# Fitting a nanobody to the helical face of a DUF3144 protein

A surface lined with charged and polar side chains is an awkward thing to bind, because each group a binder covers must give up some water and needs something in return. This site, on a bacterial DUF3144 domain-containing protein, posed that problem. Its largely helical face mixed aspartates, lysines and amides with a few hydrophobic and aromatic residues.

Target sequence: MSKNIDMDTLYKTADKFIDLANILAQEDKSGTVGSAFRFAAARYSAFELSLSNRDLAKEKEELKEELLKDYALMLDENLDVYIRHLREKAQQEKSQSKLKVFS

Starting nanobody (VHH): QVQLQESGGGLVQAGDSLRLSCAASGRTSSIYLMGWFRQAPGKEREFVAGINLSGDSTHYADFVKGRFTISRDNVKNTVYLQMNSLKPEDTAVYYCAAILLPGYYSRPEDYDYWGQGTQVTVSS

Folding the sequences together gives this model.
């Protein structure tokens, strides 16, 4: 039976990974940290599947499609969050630039 | 919209301790990280400490060297900076700041909201 995921726990756990990525990115802004993060997700997914009763060799393409679909949904949601954030930040800057400068 | 209010600054002697507070109000449930910066006269704002409000991770600038501790009170939406063993070179305006979404945290341009600042003066 599939396990129900608590969204608060998921977000807090994801933030721990992101915190580590940002620590590493303090010293390396080449893009390697982001690429490594995505590679680690792929490797850990393969490891978790290796513990299942699925036949990885026979089912490889089906398993890829399932994981890519799930990731696409997560990416879409997070892109929408950042799109809204950037829109709000731009509106905030317009409002502040309309105000006269104070002493 | 998030508003940040610092308090707890003042004049102290070298070696003393001081605790700064930052109260957050407004849409505080959307805050990912709260941090402290400081700015001495003629210098750039520099990162002091930060705390991730979701995972309780803490981050410190190298110059802190265990003298400062960042903490929070989830009930009051308040973040604290405990400053021990204060030195004259710690004299600065201390600013509270907040980031709404996970990201970089060490530069002023990484932050979305700022408080007005509170003066800390450490005399020899």
């Amino acid at each position: 039976m599939s396990k129900n995921i608590d969204m608060d726990t998921l977000y807090k756990t994801a933030d721990k990974f992101i915190d580590l990525a940002n620590i590493l990115a303090q010293e390396d802004k080449s893009g390697t940290v982001g690429s490594a993060f995505r590679f680690a997700a792929a490797r850990y997914s393969a490891f978790e599947l290796s513990l299942s009763n699925r036949d990885l060799a026979k089912e490889k393409e089906e398993l890829k499609e399932e994981l890519l679909k799930d990731y696409a949904l997560m990416l879409d949601e997070n892109l929408d969050v950042y799109i809204r954030h950037l829109r709000e930040k731009a509106q905030q800057e317009k409002s502040q630039s309309k105000l006269k400068v104070f002493s | 919209q998030v508003q940040l209010q610092e308090s707890g600054g003042g004049l102290v002697q070298a070696g003393d301790s001081l605790r700064l507070s930052c109260a957050a109000s407004g849409r505080t449930s959307s805050i990912y990280l709260m941090g402290w910066f400081r700015q001495a006269p003629g210098k750039e704002r520099e990162f002091v400490a930060g705390i991730n409000l979701s995972g309780d991770s803490t981050h410190y600038a190298d110059f802190v060297k265990g003298r400062f501790t960042i903490s929070r009170d989830n009930v009051k939406n308040t973040v604290y900076l405990q400053m021990n063993s204060l030195k004259p070179e710690d004299t600065a305006v201390y600013y509270c700041a907040a980031i709404l979404l996970p990201g970089y945290y060490s530069r002023p341009e990484d932050y979305d909201y700022w408080g007005q600042g509170t003066q800390v003066t450490v005399s020899s």

All structures and binding changes here were computational predictions, not laboratory observations. Residues are numbered sequentially along each chain, without an antibody numbering scheme.

At the start, the binder's CDR1 and CDR2 loops met target D15, D19 and I23, while CDR3 reached from target I18, N22 and Q26 across to V81, Y82, H85 and K89. Each design was built from, and compared with, the best one so far: the incumbent. All mutations were in the binder.

## Design 1: P102A

P102A brought a predicted loss in binding. The CDR3 proline had rested against target I18, with its backbone hydrogen-bonded to target Y82. The alanine variant could not be placed reliably, so its contacts were unknown. Alanine offers less nonpolar surface and more backbone freedom, and either might have loosened the fit.

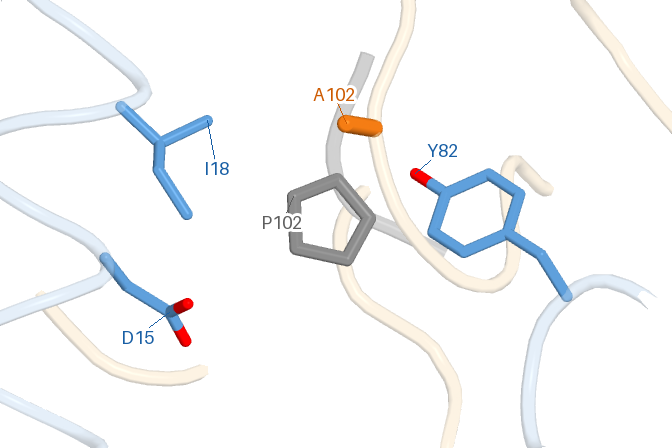
P102A near target D15, I18 and Y82, with the old side chain in gray, the new one in orange and target residues in blue. Each close-up shows one of several predicted models, with close polar atoms joined by dashes; the text counts only contacts that most of the models share.

## Design 2: Y32R

With Y32R, predicted affinity went down. This CDR1 tyrosine had lain against target D15. Arginine could in principle pair with an aspartate, but no dependable structure emerged to show such a bridge. Opposite charge was apparently no substitute for the ring.

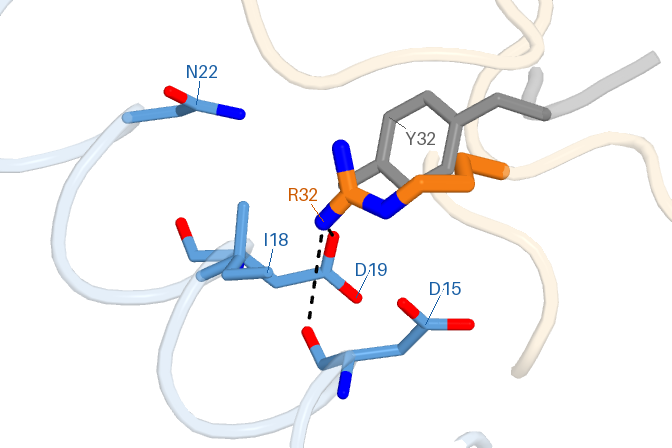
Y32R with target D15, I18, D19 and N22.

## Design 3: Y32S

The binder bearing Y32S was predicted to engage the target less tightly than the incumbent. Serine kept a hydroxyl but removed the ring that had met target D15, and the binding geometry became uncertain. Since both a long cation and a small polar residue fell short, the tyrosine's broad, flat shape probably mattered.

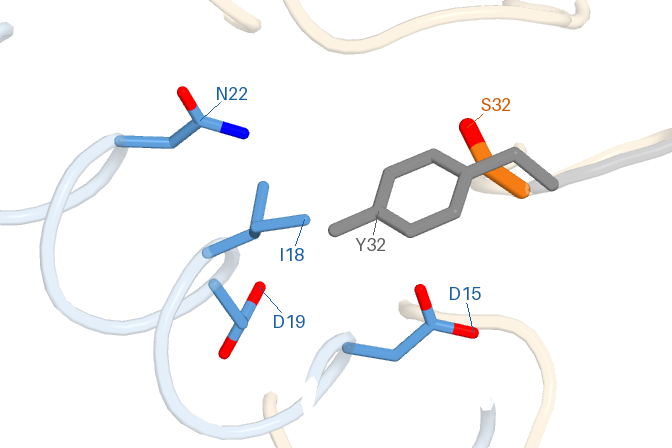
Y32S alongside target D15, I18, D19 and N22.

## Design 4: S54E and L100A

S54E with L100A likely left complex formation about the same. In CDR2, S54 had hydrogen-bonded to target D15, whereas the glutamate leaned against target K12 without a salt bridge. CDR3 position 100 had no consistent partner as either leucine or alanine. One contact may simply have offset another, and neither mutation was kept.

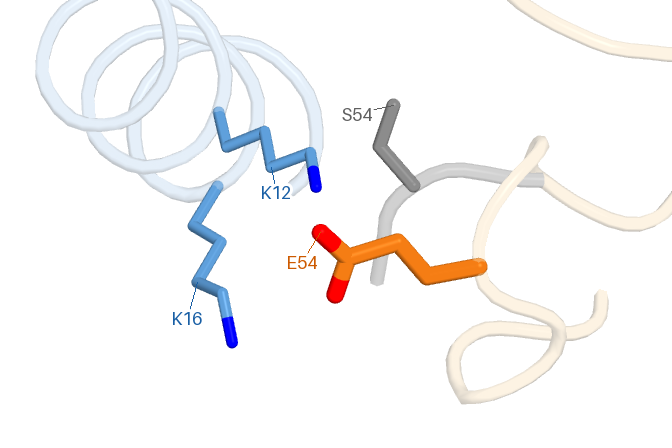
S54E near target K12 and K16, with the old binder overlaid on the new pose.

## Design 5: G103E and Y113H

For G103E and Y113H, the computed consequence was weaker binding. Within CDR3, the backbone of G103 had hydrogen-bonded to target N22, while Y113 only grazed target Q92. The variant's position on the target was unresolved. A glutamate may have crowded that close backbone approach, though the pairing left the blame unassigned.

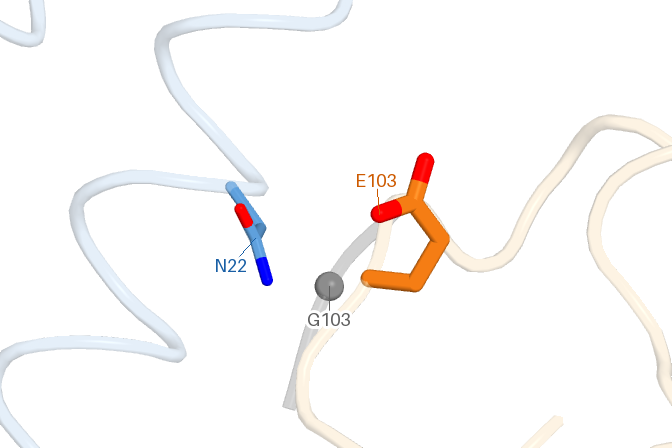
G103E beside target N22.

## Design 6: S106D and D110T

Predicted affinity rose with S106D and D110T, making this the new incumbent. CDR3 residue S106 had hydrogen-bonded to target Q26. The aspartate instead nestled against Q26 and formed a salt bridge with target K29. Position 110, previously without a regular partner, now brushed target K89.

The rest of the loop gained too: binder Y104 met target K29, and binder Y105 picked up contact with target I23 and a hydrogen bond to Q26. The new charge pair was a plausible cause, but neither mutation was tested alone.

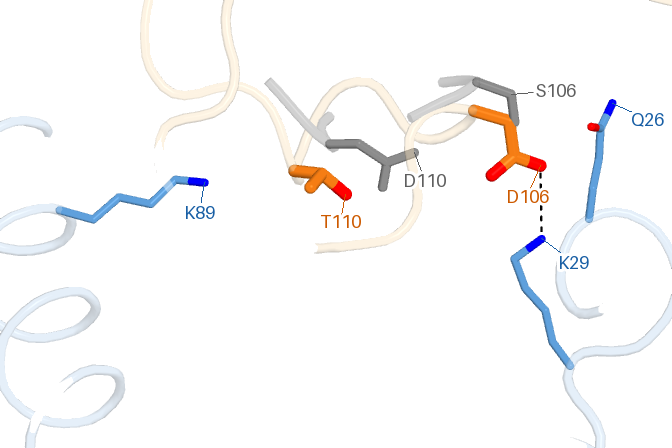
S106D and D110T with target Q26, K29 and K89.

## Design 7: Y104E and R107G

The binder carrying Y104E and R107G was expected to hold the target far less tightly than the incumbent. In CDR3, Y104 had covered target A25 and K29, and R107 had pressed against K29 despite their shared positive charge. No trustworthy complex was obtained. Although both mutations looked electrostatically sensible near a lysine, they stripped away packing surface, and glycine may also have slackened the loop.

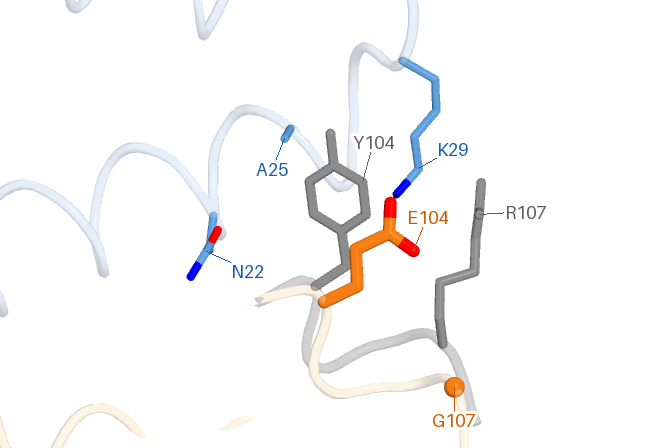
Y104E and R107G near target N22, A25 and K29.

## Design 8: D112S

D112S likely disfavored complex formation. This CDR3 aspartate had made a hydrogen bond to target H85 and a salt bridge with target K89. Serine only skimmed H85, and binder L100 lost the contact it had by then made with that histidine. As a lone mutation, this was good evidence that the carboxylate helped anchor the loop.

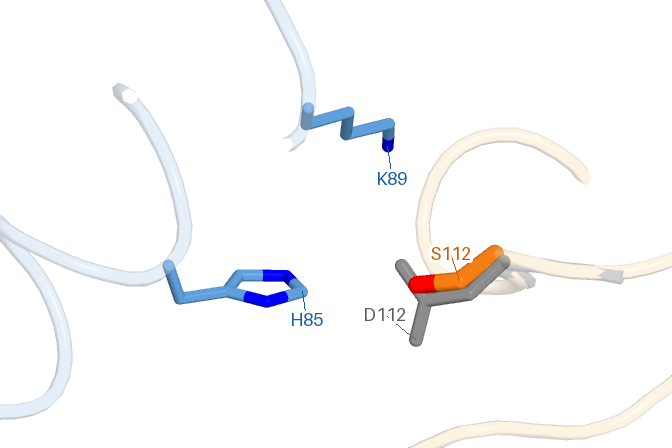
D112S with target H85 and K89.

## Design 9: Y111K

Y111K produced a large predicted loss. The CDR3 tyrosine had made only glancing contact with target K89, which hardly explained so steep a drop, and the variant's placement was unreliable. The new lysine may have repelled K89, or the ring may have supported the loop's own fold.

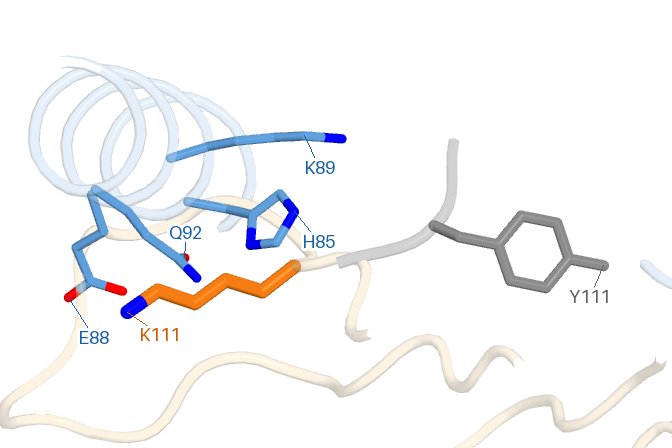
Y111K near target H85, E88, K89 and Q92, with the variant overlaid on the earlier design's pose.

## Design 10: Y105D and D112E

Computed affinity fell sharply with Y105D and D112E. In CDR3, Y105 had stretched across target N22, I23 and Q26, hydrogen-bonding to the last, while D112 held target H85 and K89. The variant had no clear binding mode. Aspartate could hardly cover the same area as tyrosine, and the longer glutamate might have misplaced its charge, but their effects could not be separated.

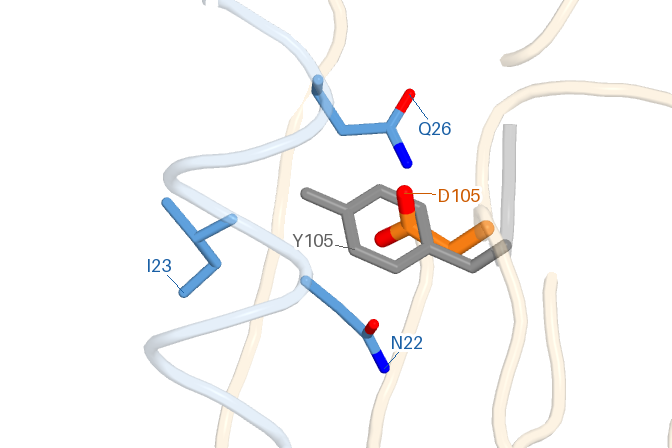
Y105D with target N22, I23 and Q26.

## Design 11: R107V

The binder bearing R107V was predicted to grip the target more tightly, and it became the incumbent. Valine preserved the CDR3 arginine's packing against target K29 without bringing a positive charge close to it. Binder Y113 also settled against target Q92. Relief of repulsion was the likely explanation. Glycine had removed the same charge in design 7, but it offered no side chain for packing and came with the loss of Y104.

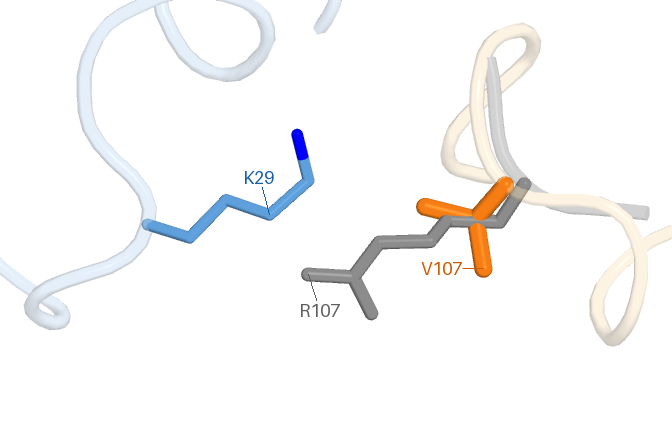
R107V beside target K29.

## Design 12: L100S and D106S

L100S with D106S likely disfavored complex formation strongly. These CDR3 mutations removed a leucine lying against target H85 and an aspartate that touched target Q26 and bridged to K29. Where the variant would sit was unclear. Alanine at 100 and serine at 106 had been tolerated in an earlier background, so the damage may have depended on the combination or on intervening changes.

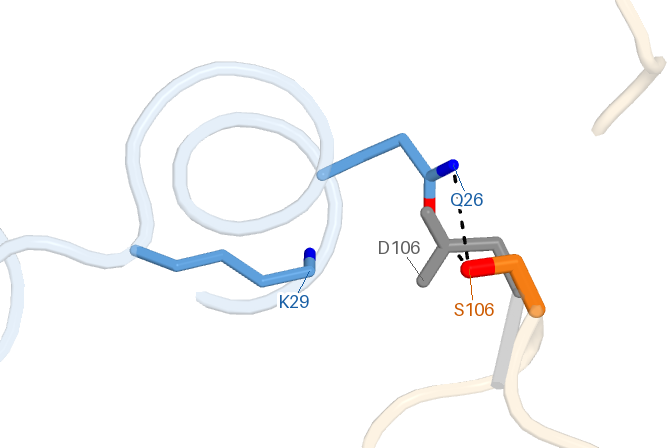
D106S with target Q26 and K29.

## Design 13: S57L and D106S

The modelled consequence of S57L and D106S was a large loss, with no credible arrangement of the complex. Leucine could not reproduce the hydrogen bond from the CDR2 serine's hydroxyl to target D19, and serine at 106 could not form the salt bridge with target K29. D106S had now featured in two steep declines, which pointed to the aspartate's value without isolating it.

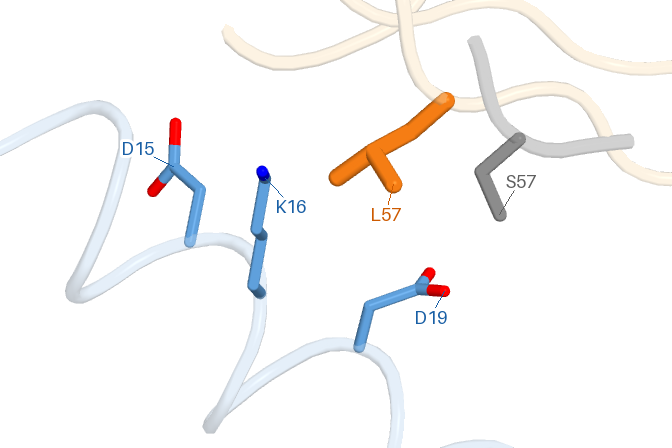
S57L near target D15, K16 and D19.

## Design 14: G55I

G55I raised predicted affinity and took over as the incumbent. The CDR2 glycine had made no lasting contact, whereas isoleucine lay across target D15, K16 and D19. Binder N52 gained a hydrogen bond to D19, and binder S54 gained packing against D15 and a backbone hydrogen bond to target K12. Charged residues have nonpolar carbons too, and isoleucine probably exploited these while helping to seat its polar neighbours.

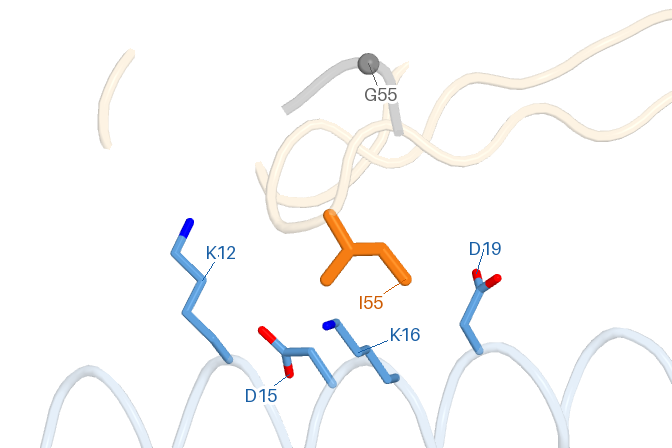
G55I with target K12, D15, K16 and D19, with the old binder overlaid on the new pose.

## Design 15: E109I

The binder with E109I was expected to engage the target about as tightly as the incumbent, which stayed in place. This CDR3 position hydrogen-bonded to target K89 through its backbone both before and after. That presumably explained why such a different side chain mattered so little.

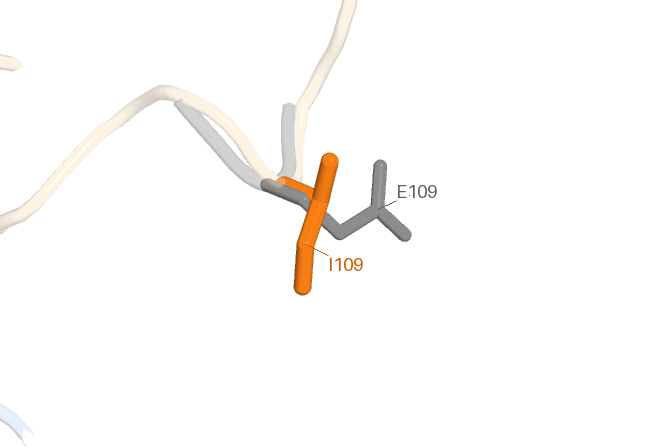
E109I, with no target residue close enough to be drawn.

## Design 16: H59N

H59N likely left complex formation largely unaffected and was not carried forward. The CDR2 histidine had hydrogen-bonded to target D19 and touched I23, whereas asparagine bonded to target Q26. Binder Y105 shifted the opposite way, moving its packing and hydrogen bond from Q26 to D19, and binder N52 added packing against D19. The exchange of partners seemed to balance out.

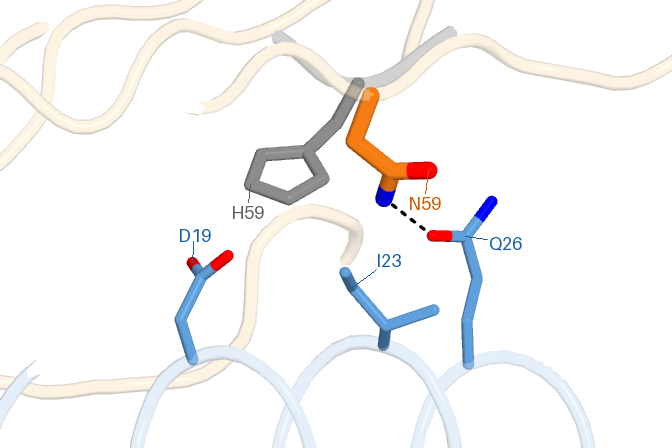
H59N with target D19, I23 and Q26.

## Design 17: P102E

P102E brought a large predicted loss. The glutamate kept this CDR3 position's backbone hydrogen bond to target Y82 and bonded to it through the side chain as well, but gave up the proline's contact with I18. Binder Y105 gained a hydrogen bond to target D19 while losing its bond to Q26 and its contact with I23, and binder E109 let go of target K89. Together with P102A, this suggested that the loop relied on proline's rigid, nonpolar ring.

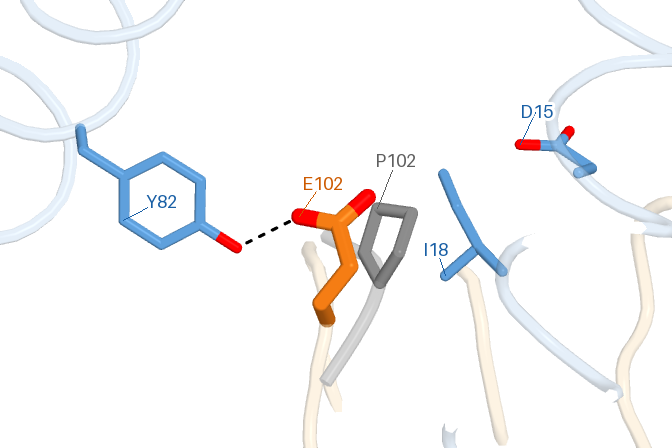
P102E near target D15, I18 and Y82.

## What this target wants from a binder

The best binder overall was design 14, carrying G55I, S106D, R107V and D110T. It was predicted to bind far better than the starting nanobody, with moderate confidence in the modelled interface.

Final sequence: QVQLQESGGGLVQAGDSLRLSCAASGRTSSIYLMGWFRQAPGKEREFVAGINLSIDSTHYADFVKGRFTISRDNVKNTVYLQMNSLKPEDTAVYYCAAILLPGYYDVPETYDYWGQGTQVTVSS

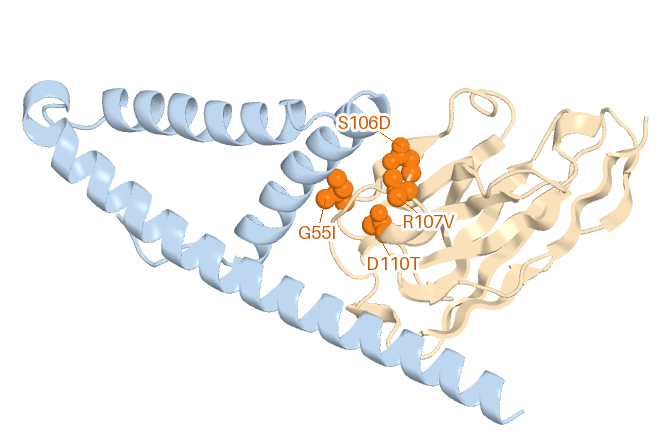
The final complex, with the target in pale blue, the binder in pale orange and side chains that differ from the start as orange spheres.

Around target D15, K16 and D19, the predictions favored an aromatic ring at binder position 32 and a branched hydrophobe at 55, alongside the hydrogen-bonding N52, S54 and S57. In CDR3, they favored proline at 102 against target I18 and aspartate at 112 for target H85 and K89. Near target K29, they preferred a neutral packing residue at 107 and, on less direct evidence, aspartate at 106.

Binder L100, L101, G103, Y104 and Y105 carried much of the remaining modelled interface, though none was mutated alone. Tyrosine at 111 was preferred to lysine, while positions 59 and 109 each tolerated a substitution.

The predictions argued against placing positive charge beside target K29 or K89, removing the carboxylates paired with those lysines, or trading rings for charged side chains. On this polar face, they favored close packing supported by well-placed acidic groups.